# Substitutions in a nanobody designed against procollagen-proline 4-dioxygenase

The target is procollagen-proline 4-dioxygenase from Mesangiospermae.

Target sequence, possibly a single domain: MVARTSSGTFLARGRDEIVRTIEKRISDFTCIPIEHGEGLQILHYEVGQKFEPHYDYFQNEFNIKNGGQRMATVLMYLSDVEEGGETVFPAAKGNVSAVALSQSGKKGLSVKPKMGDALLFWSMKPDGTLDSSSLHGACPVIKGNKWSSTKWLHVGEYKAY

Starting nanobody, numbered sequentially along the chain: QVQLVESGGGSVQAGGSLRLSCAASGYTSDITTMAWFRQAPGKGDERVAVINIYFGYTNYADSVKGRFTISQDNAKNTVYLQMNSLKPEDTALYYCASRGKYSIISTGENWGQGTQVTVSS

The predicted pose of the binder on its target:
């Protein structure tokens, strides 16, 4: 069945000045070259829409032919969400950053969407192996609309068409 | 939690060199990036160098490119800043910062207390 019930589109890498500025800022922050990134995904979640827990890294050889494995994700929140819509990491352990758990009481890490925030997380460990603690999903939107943008960053150069 | 301790600061004449160290302890296996910042008197913070601990990528502020080099020694959980061709305008409190596996870009850095670098004419 459908793991994600939102709608989305991709903006080509480098398509306009706004996209290039965003891509430059991401590269400056992550130290990952611009050319390792996919196009910028835009997602919209209406009330009731969600994304079940998943990994961003690929589990098949087909998807890694272009640029190799996904190493990091930058998730940008383009709107506030009145209620719901948290990004959750059910397998998060140890000393997480300054992002506090929500009042939900669920295990793991929960990040409230806040317009202008960008969440960086890594799907690979320093030794090059995949990090299962990157399992994440989007809770259902309860009130409002959730707009987000995703930049996936690869270990090698990603050829954009 | 991650604790960061800087060392290696001091006074040096213009044209000289210093090497700063930032030793990390605690949950160091979750560190993904480390950075050096500096704060000169009466000025805001400037991020001078960043290293991606996971993959070794680096980035530098334009003001220090070609003069400063950030590097790491994962066996010692330590990041270094080699500062060459120092100028009086490099005088500042230098401190390191780290980010874990999950971070909000606008917040969430851990940082140390800093080490003073003074460059005299």
């Amino acid at each position: 069945m459908v793991a994600r019930t939102s709608s989305g589109t991709f903006l080509a890498r480098g398509r306009d000045e706004i996209v290039r500025t965003i891509e430059k800022r991401i590269s400056d922050f992550t130290c990952i070259p611009i050319e390792h990134g996919e196009g910028l995904q835009i997602l919209h979640y209406e009330v009731g829409q969600k994304f079940e827990p998943h990994y961003d890294y690929f589990q098949n050889e087909f998807n890694i032919k272009n640029g190799g494995q996904r190493m990091a994700t930058v998730l940008m929140y383009l709107s506030d969400v009145e209620e719901g819509g948290e990004t959750v990491f059910p397998a998060a352990k140890g000393n997480v950053s300054a992002v506090a758990l929500s009042q939900s009481g669920k295990k793991g890490l929960s990040v409230k969407p806040k317009m202008g925030d960008a969440l960086l997380f890594w799907s690979m460990k320093p030794d090059g192996t995949l990090d299962s603690s990157s399992l994440h999903g989007a809770c259902p939107v309860i009130k409002g609309n959730k707009w987000s943008s995703t930049k996936w960053l690869h270990v090698g150069e990603y050829k954009a068409y | 939690q991650v604790q960061l301790v800087e060392s290696g600061g001091g006074s040096v004449q213009a044209g000289g060199s210093l090497r700063l160290s930032c030793a990390a302890s605690g949950y160091t296996s979750d560190i993904t990036t480390m950075a050096w910042f500096r704060q000169a008197p009466g000025k805001g913070d400037e991020r001078v160098a960043v290293i991606n601990i996971y993959f070794g990528y680096t980035n530098y502020a334009d003001s220090v490119k070609g003069r400063f080099t950030i590097s790491q020694d994962n066996a010692k959980n330590t990041v270094y800043l080699q500062m060459n061709s120092l100028k009086p305008e490099d005088t500042a409190l230098y401190y390191c910062a780290s980010r874990g596996k999950y971070s909000i870009i606008s917040t969430g850095e851990n940082w140390g207390q800093g080490t003073q670098v003074t460059v005299s004419s």

None of these binders has been made or tested, so every structure and binding effect here is a computed prediction.

## Round 1: p.Tyr27Ser

The binder's Tyr27, in CDR1, rests against target Asn95. Predicted affinity following p.Tyr27Ser turns out about unchanged, and the starting sequence remains the working design. The small serine hardly reaches Asn95, which suggests that the ring's contact contributes little.

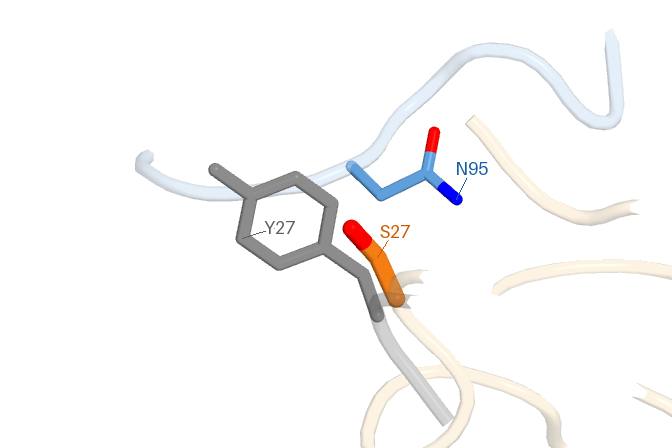
Binder p.Tyr27Ser beside target Asn95, with the old side chain in gray, the new one in orange and the target in blue. Throughout, dashed lines are the polar contacts of just the one model drawn; only those that persist from model to model count as bonds in the text.

## Round 2: p.Ile104Leu

In CDR3, binder Ile104 lies against target Val99, Asp117 and Leu119. The substitution p.Ile104Leu is expected to strengthen the complex, and it enters the working design.

Leucine keeps the contacts with Asp117 and Leu119 and trades target Val99 for Ala100 and Val111. Nearby, the backbone of binder Ser106 gains a hydrogen bond to target Asp117. Leucine branches farther from the backbone than isoleucine, and that shape probably fits this largely nonpolar patch better.

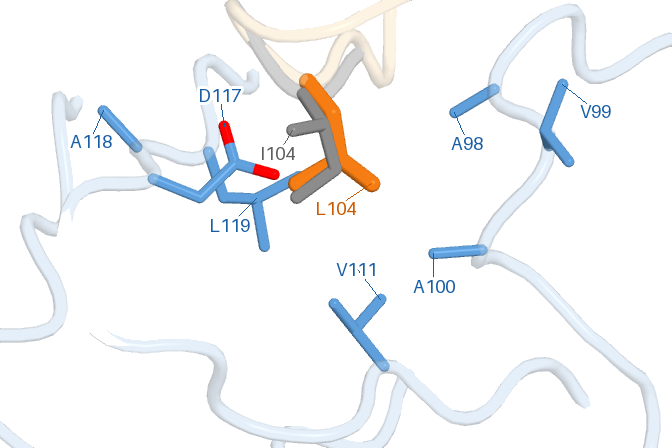
Binder p.Ile104Leu among target Val99, Ala100, Val111, Asp117 and Leu119.

## Round 3: p.Lys101Arg

Binder Lys101, in CDR3, forms a salt bridge with target Asp131, a hydrogen bond to Ser133 and a backbone pairing with Trp122. With p.Lys101Arg, the binder is predicted to hold the target about as firmly, so lysine stays.

Arginine preserves the salt bridge and pairing, but exchanges the Ser133 bond for bonds to the target backbone at Trp122 and Met124. Binder Tyr102 also loses touch with target Val96. These gains and losses may cancel.

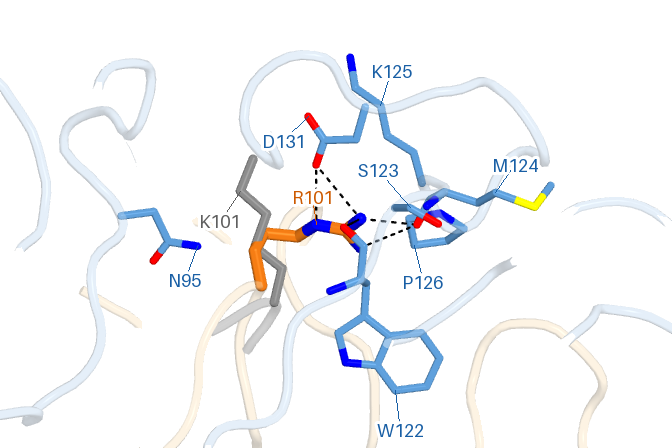
Binder p.Lys101Arg near target Trp122, Met124 and Asp131.

## Round 4: p.Tyr102Val/p.Ser103Ala

The binder's CDR3 residue Tyr102 nestles among target Phe89, Ala92, Val96 and Leu109 and hydrogen-bonds to Ser133. Binder Ser103 pairs its backbone with target Leu120. For the p.Tyr102Val/p.Ser103Ala variant, the computed strength of binding shrinks, and neither substitution is kept.

Alanine maintains the pairing. Valine touches target Phe89, Val96 and Phe121 but cannot replace the bonds to Ser133, and binder Lys101 and Ser106 lose hydrogen bonds too. Removing the tyrosine is the likelier cause, though it is not tested alone.

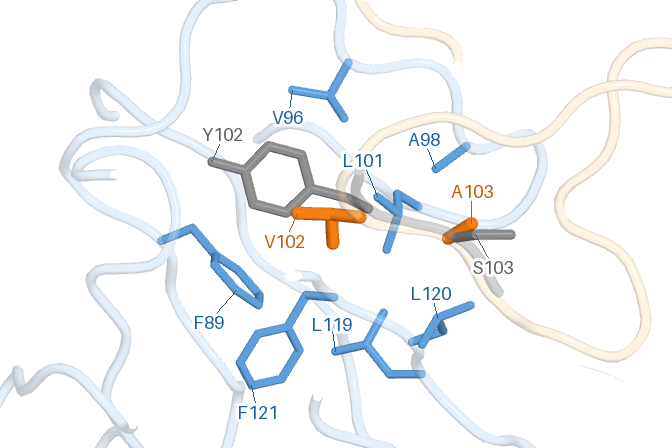
Binder p.Tyr102Val/p.Ser103Ala with target Phe89, Val96, Leu120 and Phe121.

## Round 5: p.Tyr27Ile

Binder Tyr27, which leans on target Asn95, now becomes isoleucine. This substitution is predicted to be roughly neutral for binding, and the working design stands. Isoleucine retains the Asn95 contact, yet fares much like serine, so this position appears tolerant.

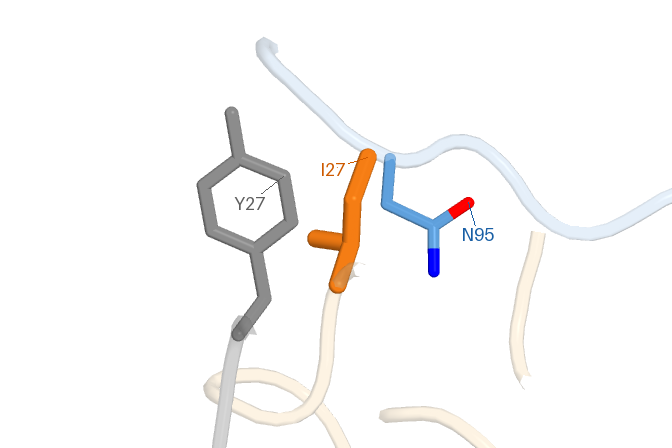
Binder p.Tyr27Ile next to target Asn95.

## Round 6: p.Leu104Asp

Binder Leu104 contacts target Ala100, Val111, Asp117 and Leu119. When p.Leu104Asp is introduced, the modelled complex is far weaker, so leucine remains.

Aspartate gives up that packing and puts a negative charge close to target Asp117. Backbone hydrogen bonds from binder Lys101 and Ser106 also disappear. Charge repulsion and the loss of hydrophobic contact probably outweigh the packing that binder Phe55 and Tyr102 gain elsewhere.

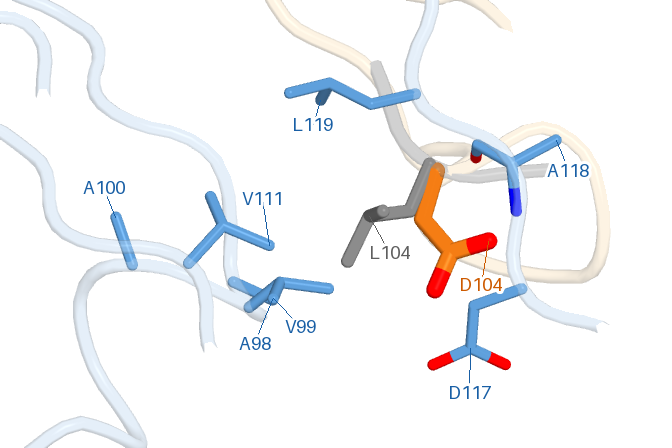
Binder p.Leu104Asp among target Ala100, Val111, Asp117 and Leu119.

## Round 7: p.Tyr54Val/p.Tyr57Arg

In CDR2, binder Tyr54 covers target Trp122, Met124, Lys125 and Pro126 and hydrogen-bonds to the Met124 backbone. Binder Tyr57 meets target Cys31, Pro33 and His36. Computed affinity following p.Tyr54Val/p.Tyr57Arg comes out about the same, and the pair is set aside.

Valine holds on to just target Pro126, and arginine to just Pro33, while binder Asn52 gains contact with target Trp122. The contacts do not explain why so much lost packing costs so little.

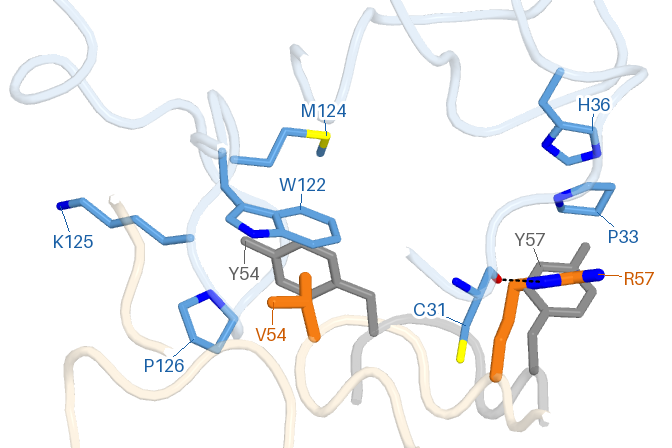
Binder p.Tyr54Val/p.Tyr57Arg with target Cys31, Pro33, Trp122 and Pro126.

## Round 8: p.Asn52Tyr

Binder Asn52, in CDR2, hydrogen-bonds to the backbone of target Thr30. The substitution p.Asn52Tyr is expected to weaken the complex and is dropped.

Tyrosine lies against target Trp122 and forfeits the Thr30 bond. Elsewhere, binder Phe55, Arg99 and Tyr102 gain contacts, while Leu104 loses its packing against target Asp117. The bulky ring may be hard to accommodate without disturbing the wider interface.

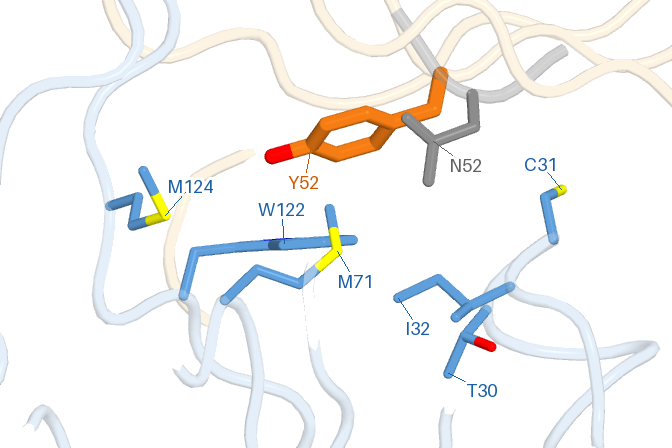
Binder p.Asn52Tyr near target Thr30, Cys31 and Trp122.

## Round 9: p.Ser29Asn/p.Tyr54Phe/p.Ile105Phe

Binder Ser29, in CDR1, grazes target Pro126, and binder Tyr54 covers the patch from target Trp122 to Pro126. In CDR3, binder Ile105 touches target Phe29 and Ala118, with its backbone bonded to Asp117 and Ala118. With p.Ser29Asn/p.Tyr54Phe/p.Ile105Phe, the modelled binder holds on about as firmly, and none is adopted.

Binder Asn29 remains peripheral. Phe54 loses the hydrogen bond to target Met124 but reaches Met71, while binder Phe105 keeps the old contacts and adds target Val74. Extra nonpolar contact seems to bring no net benefit in this combination.

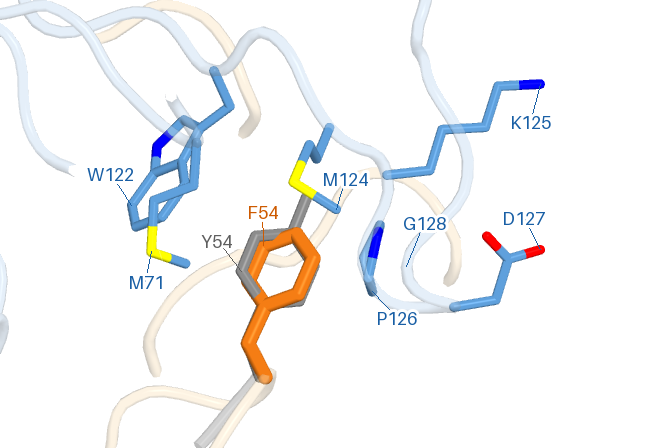
Binder p.Tyr54Phe against target Met71, Trp122, Met124 and Pro126.

## Round 10: p.Asn52Tyr/p.Gly108His

Binder Asn52 bonds to the target's Thr30 backbone, and binder Gly108, in CDR3, skims target Ser97 and Ala98. For the p.Asn52Tyr/p.Gly108His variant, predicted binding strength falls, leaving the working design as it is.

Histidine finds no lasting contact. This time tyrosine hydrogen-bonds to the target backbone at Phe29 and Thr30 and presses against Thr30, Cys31 and Trp122, so lost contacts cannot explain the decline. Together with round 8, the result suggests that the compact asparagine suits this site better.

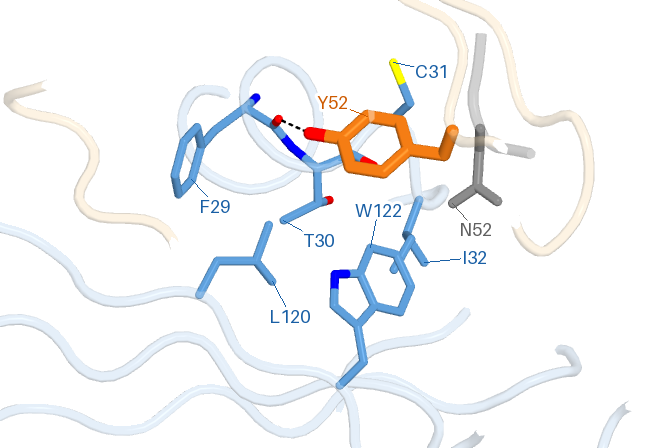
Binder p.Asn52Tyr beside target Phe29, Thr30, Cys31 and Trp122.

## Round 11: p.Arg99Val

The binder's Arg99, in CDR3, lies against target Phe29. Relative to the working design, p.Arg99Val is predicted to be detrimental to binding, so arginine stays.

Valine still touches Phe29, and binder Ile105 gains contact with target Leu120, but the backbone of binder Ser106 loses its bond to target Asp117. The cost may be indirect, with a branched side chain altering how the loop sits.

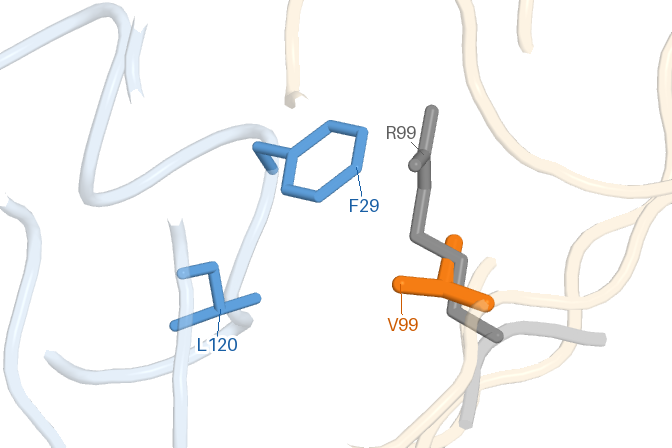
Binder p.Arg99Val with target Phe29 and Leu120.

## Round 12: p.Thr33Met/p.Glu109Tyr

Binder Thr33, in CDR1, only brushes target Thr30 and Trp122, and binder Glu109, in CDR3, has no consistent partner on the target. When p.Thr33Met/p.Glu109Tyr is introduced, the predicted complex is tighter, and both join the working design.

Methionine settles against target Thr30, Cys31 and Trp122. Binder Tyr109 makes no stable target contact, and Lys101 loses its backbone pairing with target Trp122. A long, flexible side chain filling spare room at position 33 is a plausible explanation, but neither substitution is tested separately.

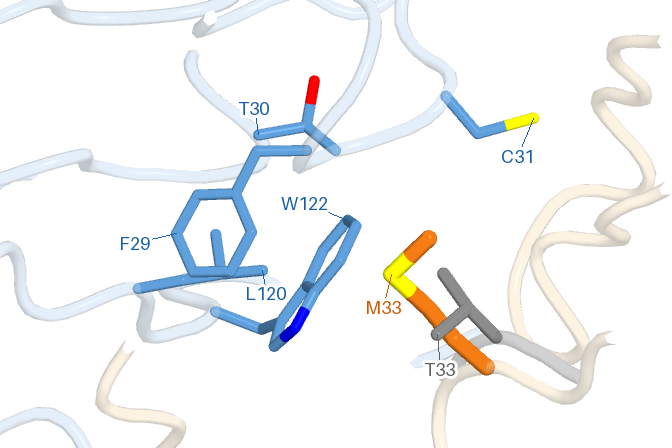
Binder p.Thr33Met among target Thr30, Cys31 and Trp122.

## Round 13: p.Ile53Phe/p.Tyr57Arg/p.Ser106Arg

Binder Ile53, in CDR2, has no regular target contact. Binder Tyr57 now touches target Cys31, Ile32, Pro33, His36 and Met71, hydrogen-bonding to His36 and the Val155 backbone, while binder Ser106 bonds to target Asp117. Predicted affinity following p.Ile53Phe/p.Tyr57Arg/p.Ser106Arg turns out higher, and all three are carried forward.

Phe53 reaches target Pro126, Arg57 retains target Cys31 and Pro33, and Arg106 has no steady partner. Binder Asn59 gains contact with target Cys31 and a bond to the Asp28 backbone, and binder Lys101 recovers its backbone pairing. Against that, binder Leu104 loses target Val111, and binder Ile105 its bond to target Asp117. The benefit may come from this broader resettling, and no single substitution can claim it.

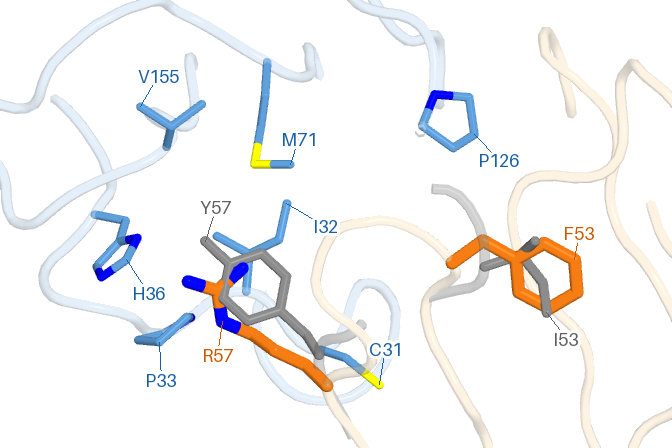
Binder p.Ile53Phe/p.Tyr57Arg with target Cys31, Pro33, His36 and Pro126.

## Round 14: p.Tyr54Phe/p.Gly100Ala/p.Ser103Glu

Binder Tyr54 spans target Met71 and the patch from Trp122 to Pro126, bonding to the Met124 backbone. In the binder's CDR3, Gly100 grazes target Trp122 and Ser103 pairs with target Leu120. The combination p.Tyr54Phe/p.Gly100Ala/p.Ser103Glu is expected to weaken the complex and is not kept.

Phenylalanine preserves the packing but lacks the hydroxyl for the Met124 bond; alanine and glutamate make the same contacts as before. That bond also disappears in round 9 without a net penalty, so the contacts leave the cause unclear.

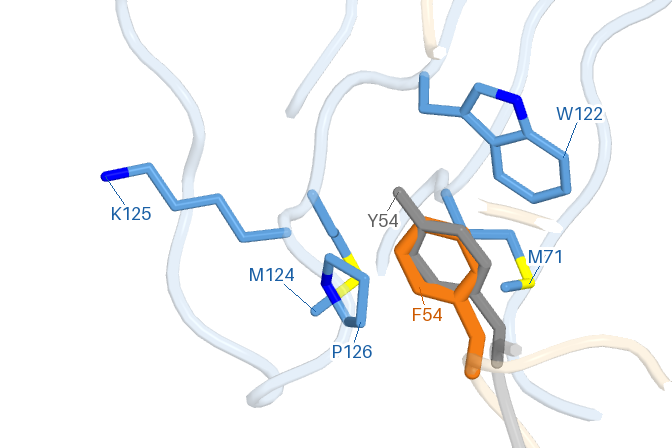
Binder p.Tyr54Phe beside target Met71, Trp122, Met124 and Pro126.

## Round 15: p.Phe53Trp/p.Lys101Val/p.Ser103Ile

Binder Phe53 rests on target Pro126, binder Lys101 engages target Trp122, Asp131 and Ser133, and binder Ser103 pairs with target Leu120. With p.Phe53Trp/p.Lys101Val/p.Ser103Ile, the binder is predicted to hold the target far less firmly, and the set is discarded.

Tryptophan loses Pro126, and valine loses the salt bridge and hydrogen bonds. Isoleucine keeps its backbone pairing and adds packing against target Phe29 and Leu120, but other CDR2 contacts thin out. Losing the positive charge opposite target Asp131 is a likely contributor, although the other substitutions may share the blame.

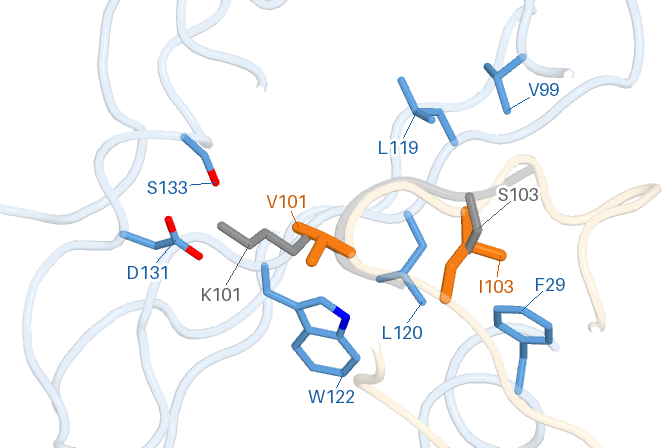
Binder p.Lys101Val/p.Ser103Ile near target Phe29, Leu120, Asp131 and Ser133.

## Round 16: p.Arg57Tyr/p.Tyr102Phe/p.Ser103Ala

Binder Arg57 touches target Cys31 and Pro33, binder Tyr102 occupies its nonpolar site and bonds to target Ser133, and binder Ser103 pairs with target Leu120. For the p.Arg57Tyr/p.Tyr102Phe/p.Ser103Ala variant, modelled binding strength shrinks, so the working design stands.

The restored tyrosine adds target Ile32, and alanine keeps the pairing. Phenylalanine fills the nonpolar site but cannot hydrogen-bond to Ser133. Binder Phe53, Asn59 and Lys101 lose contacts, while Arg99 gains a bond to the target's Phe29 backbone. As in round 4, the missing hydroxyl at position 102 is a suspect, but both rounds also include p.Ser103Ala.

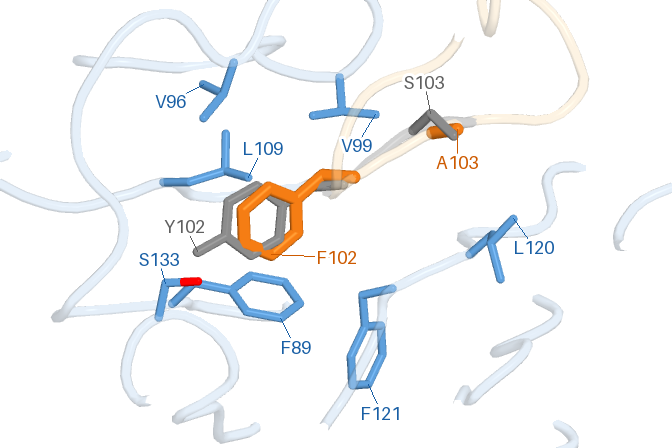
Binder p.Tyr102Phe/p.Ser103Ala among target Phe89, Val96, Leu120 and Ser133.

## Round 17: p.Lys101Arg

Binder Lys101 still engages target Trp122, Asp131 and Ser133. Relative to the working design, p.Lys101Arg is predicted to be about neutral for binding, and lysine is retained.

Arginine keeps the backbone pairing and salt bridge, loses the Ser133 bond and lies against the like-charged target Lys125. As in round 3, preserving the interaction with Asp131 may matter more than which basic residue supplies it.

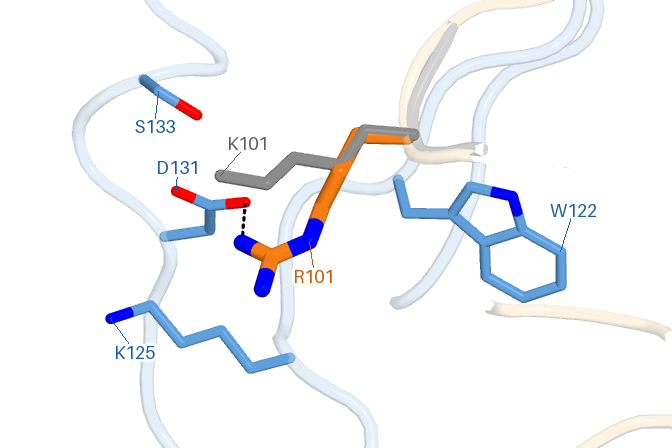
Binder p.Lys101Arg with target Trp122, Lys125, Asp131 and Ser133.

## The final design

The best design carries p.Thr33Met/p.Ile53Phe/p.Tyr57Arg/p.Ile104Leu/p.Ser106Arg/p.Glu109Tyr, from rounds 2, 12 and 13. Its predicted binding is far better than that of the starting nanobody, and its interface is modelled with confidence.

Final sequence: QVQLVESGGGSVQAGGSLRLSCAASGYTSDITMMAWFRQAPGKGDERVAVINFYFGRTNYADSVKGRFTISQDNAKNTVYLQMNSLKPEDTALYYCASRGKYSLIRTGYNWGQGTQVTVSS

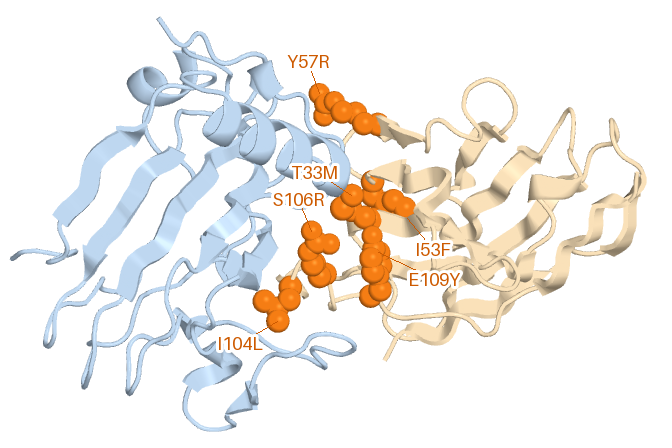
The whole final complex, with the target in pale blue, the binder in pale orange and side chains that differ from the start as orange spheres.

## What this target wants from a binder

The predictions favor a CDR3 whose backbone, at positions 101, 103 and 105, pairs with the target strand at Trp122, Leu120 and Ala118. Along that stretch of the binder, they favor lysine or arginine at 101 opposite target Asp131, tyrosine at 102 for packing and hydrogen bonding, and a hydrophobic side chain at 105 against target Phe29. Leucine at 104 is the only improvement shown by a lone substitution.

CDR1 and CDR2 cover the target around Thr30, Cys31, Met71, Trp122 and Pro126. Here the favored binder has methionine at 33, a compact asparagine at 52 and aromatic rings from 53 to 55, although valine at 54 is tolerated in one combination. Support for binder Met33 and Phe53, like that for Arg57, Arg106 and Tyr109, comes only from grouped substitutions. Position 27 appears to matter little.

The predictions argue most strongly against aspartate at binder position 104, next to target Asp117, and also against tyrosine at 52 and valine at 99. With less certainty, they discourage removing the charge at 101, removing the hydroxyl at 102 or replacing binder Ser103, since these changes appear only in combinations that fare worse.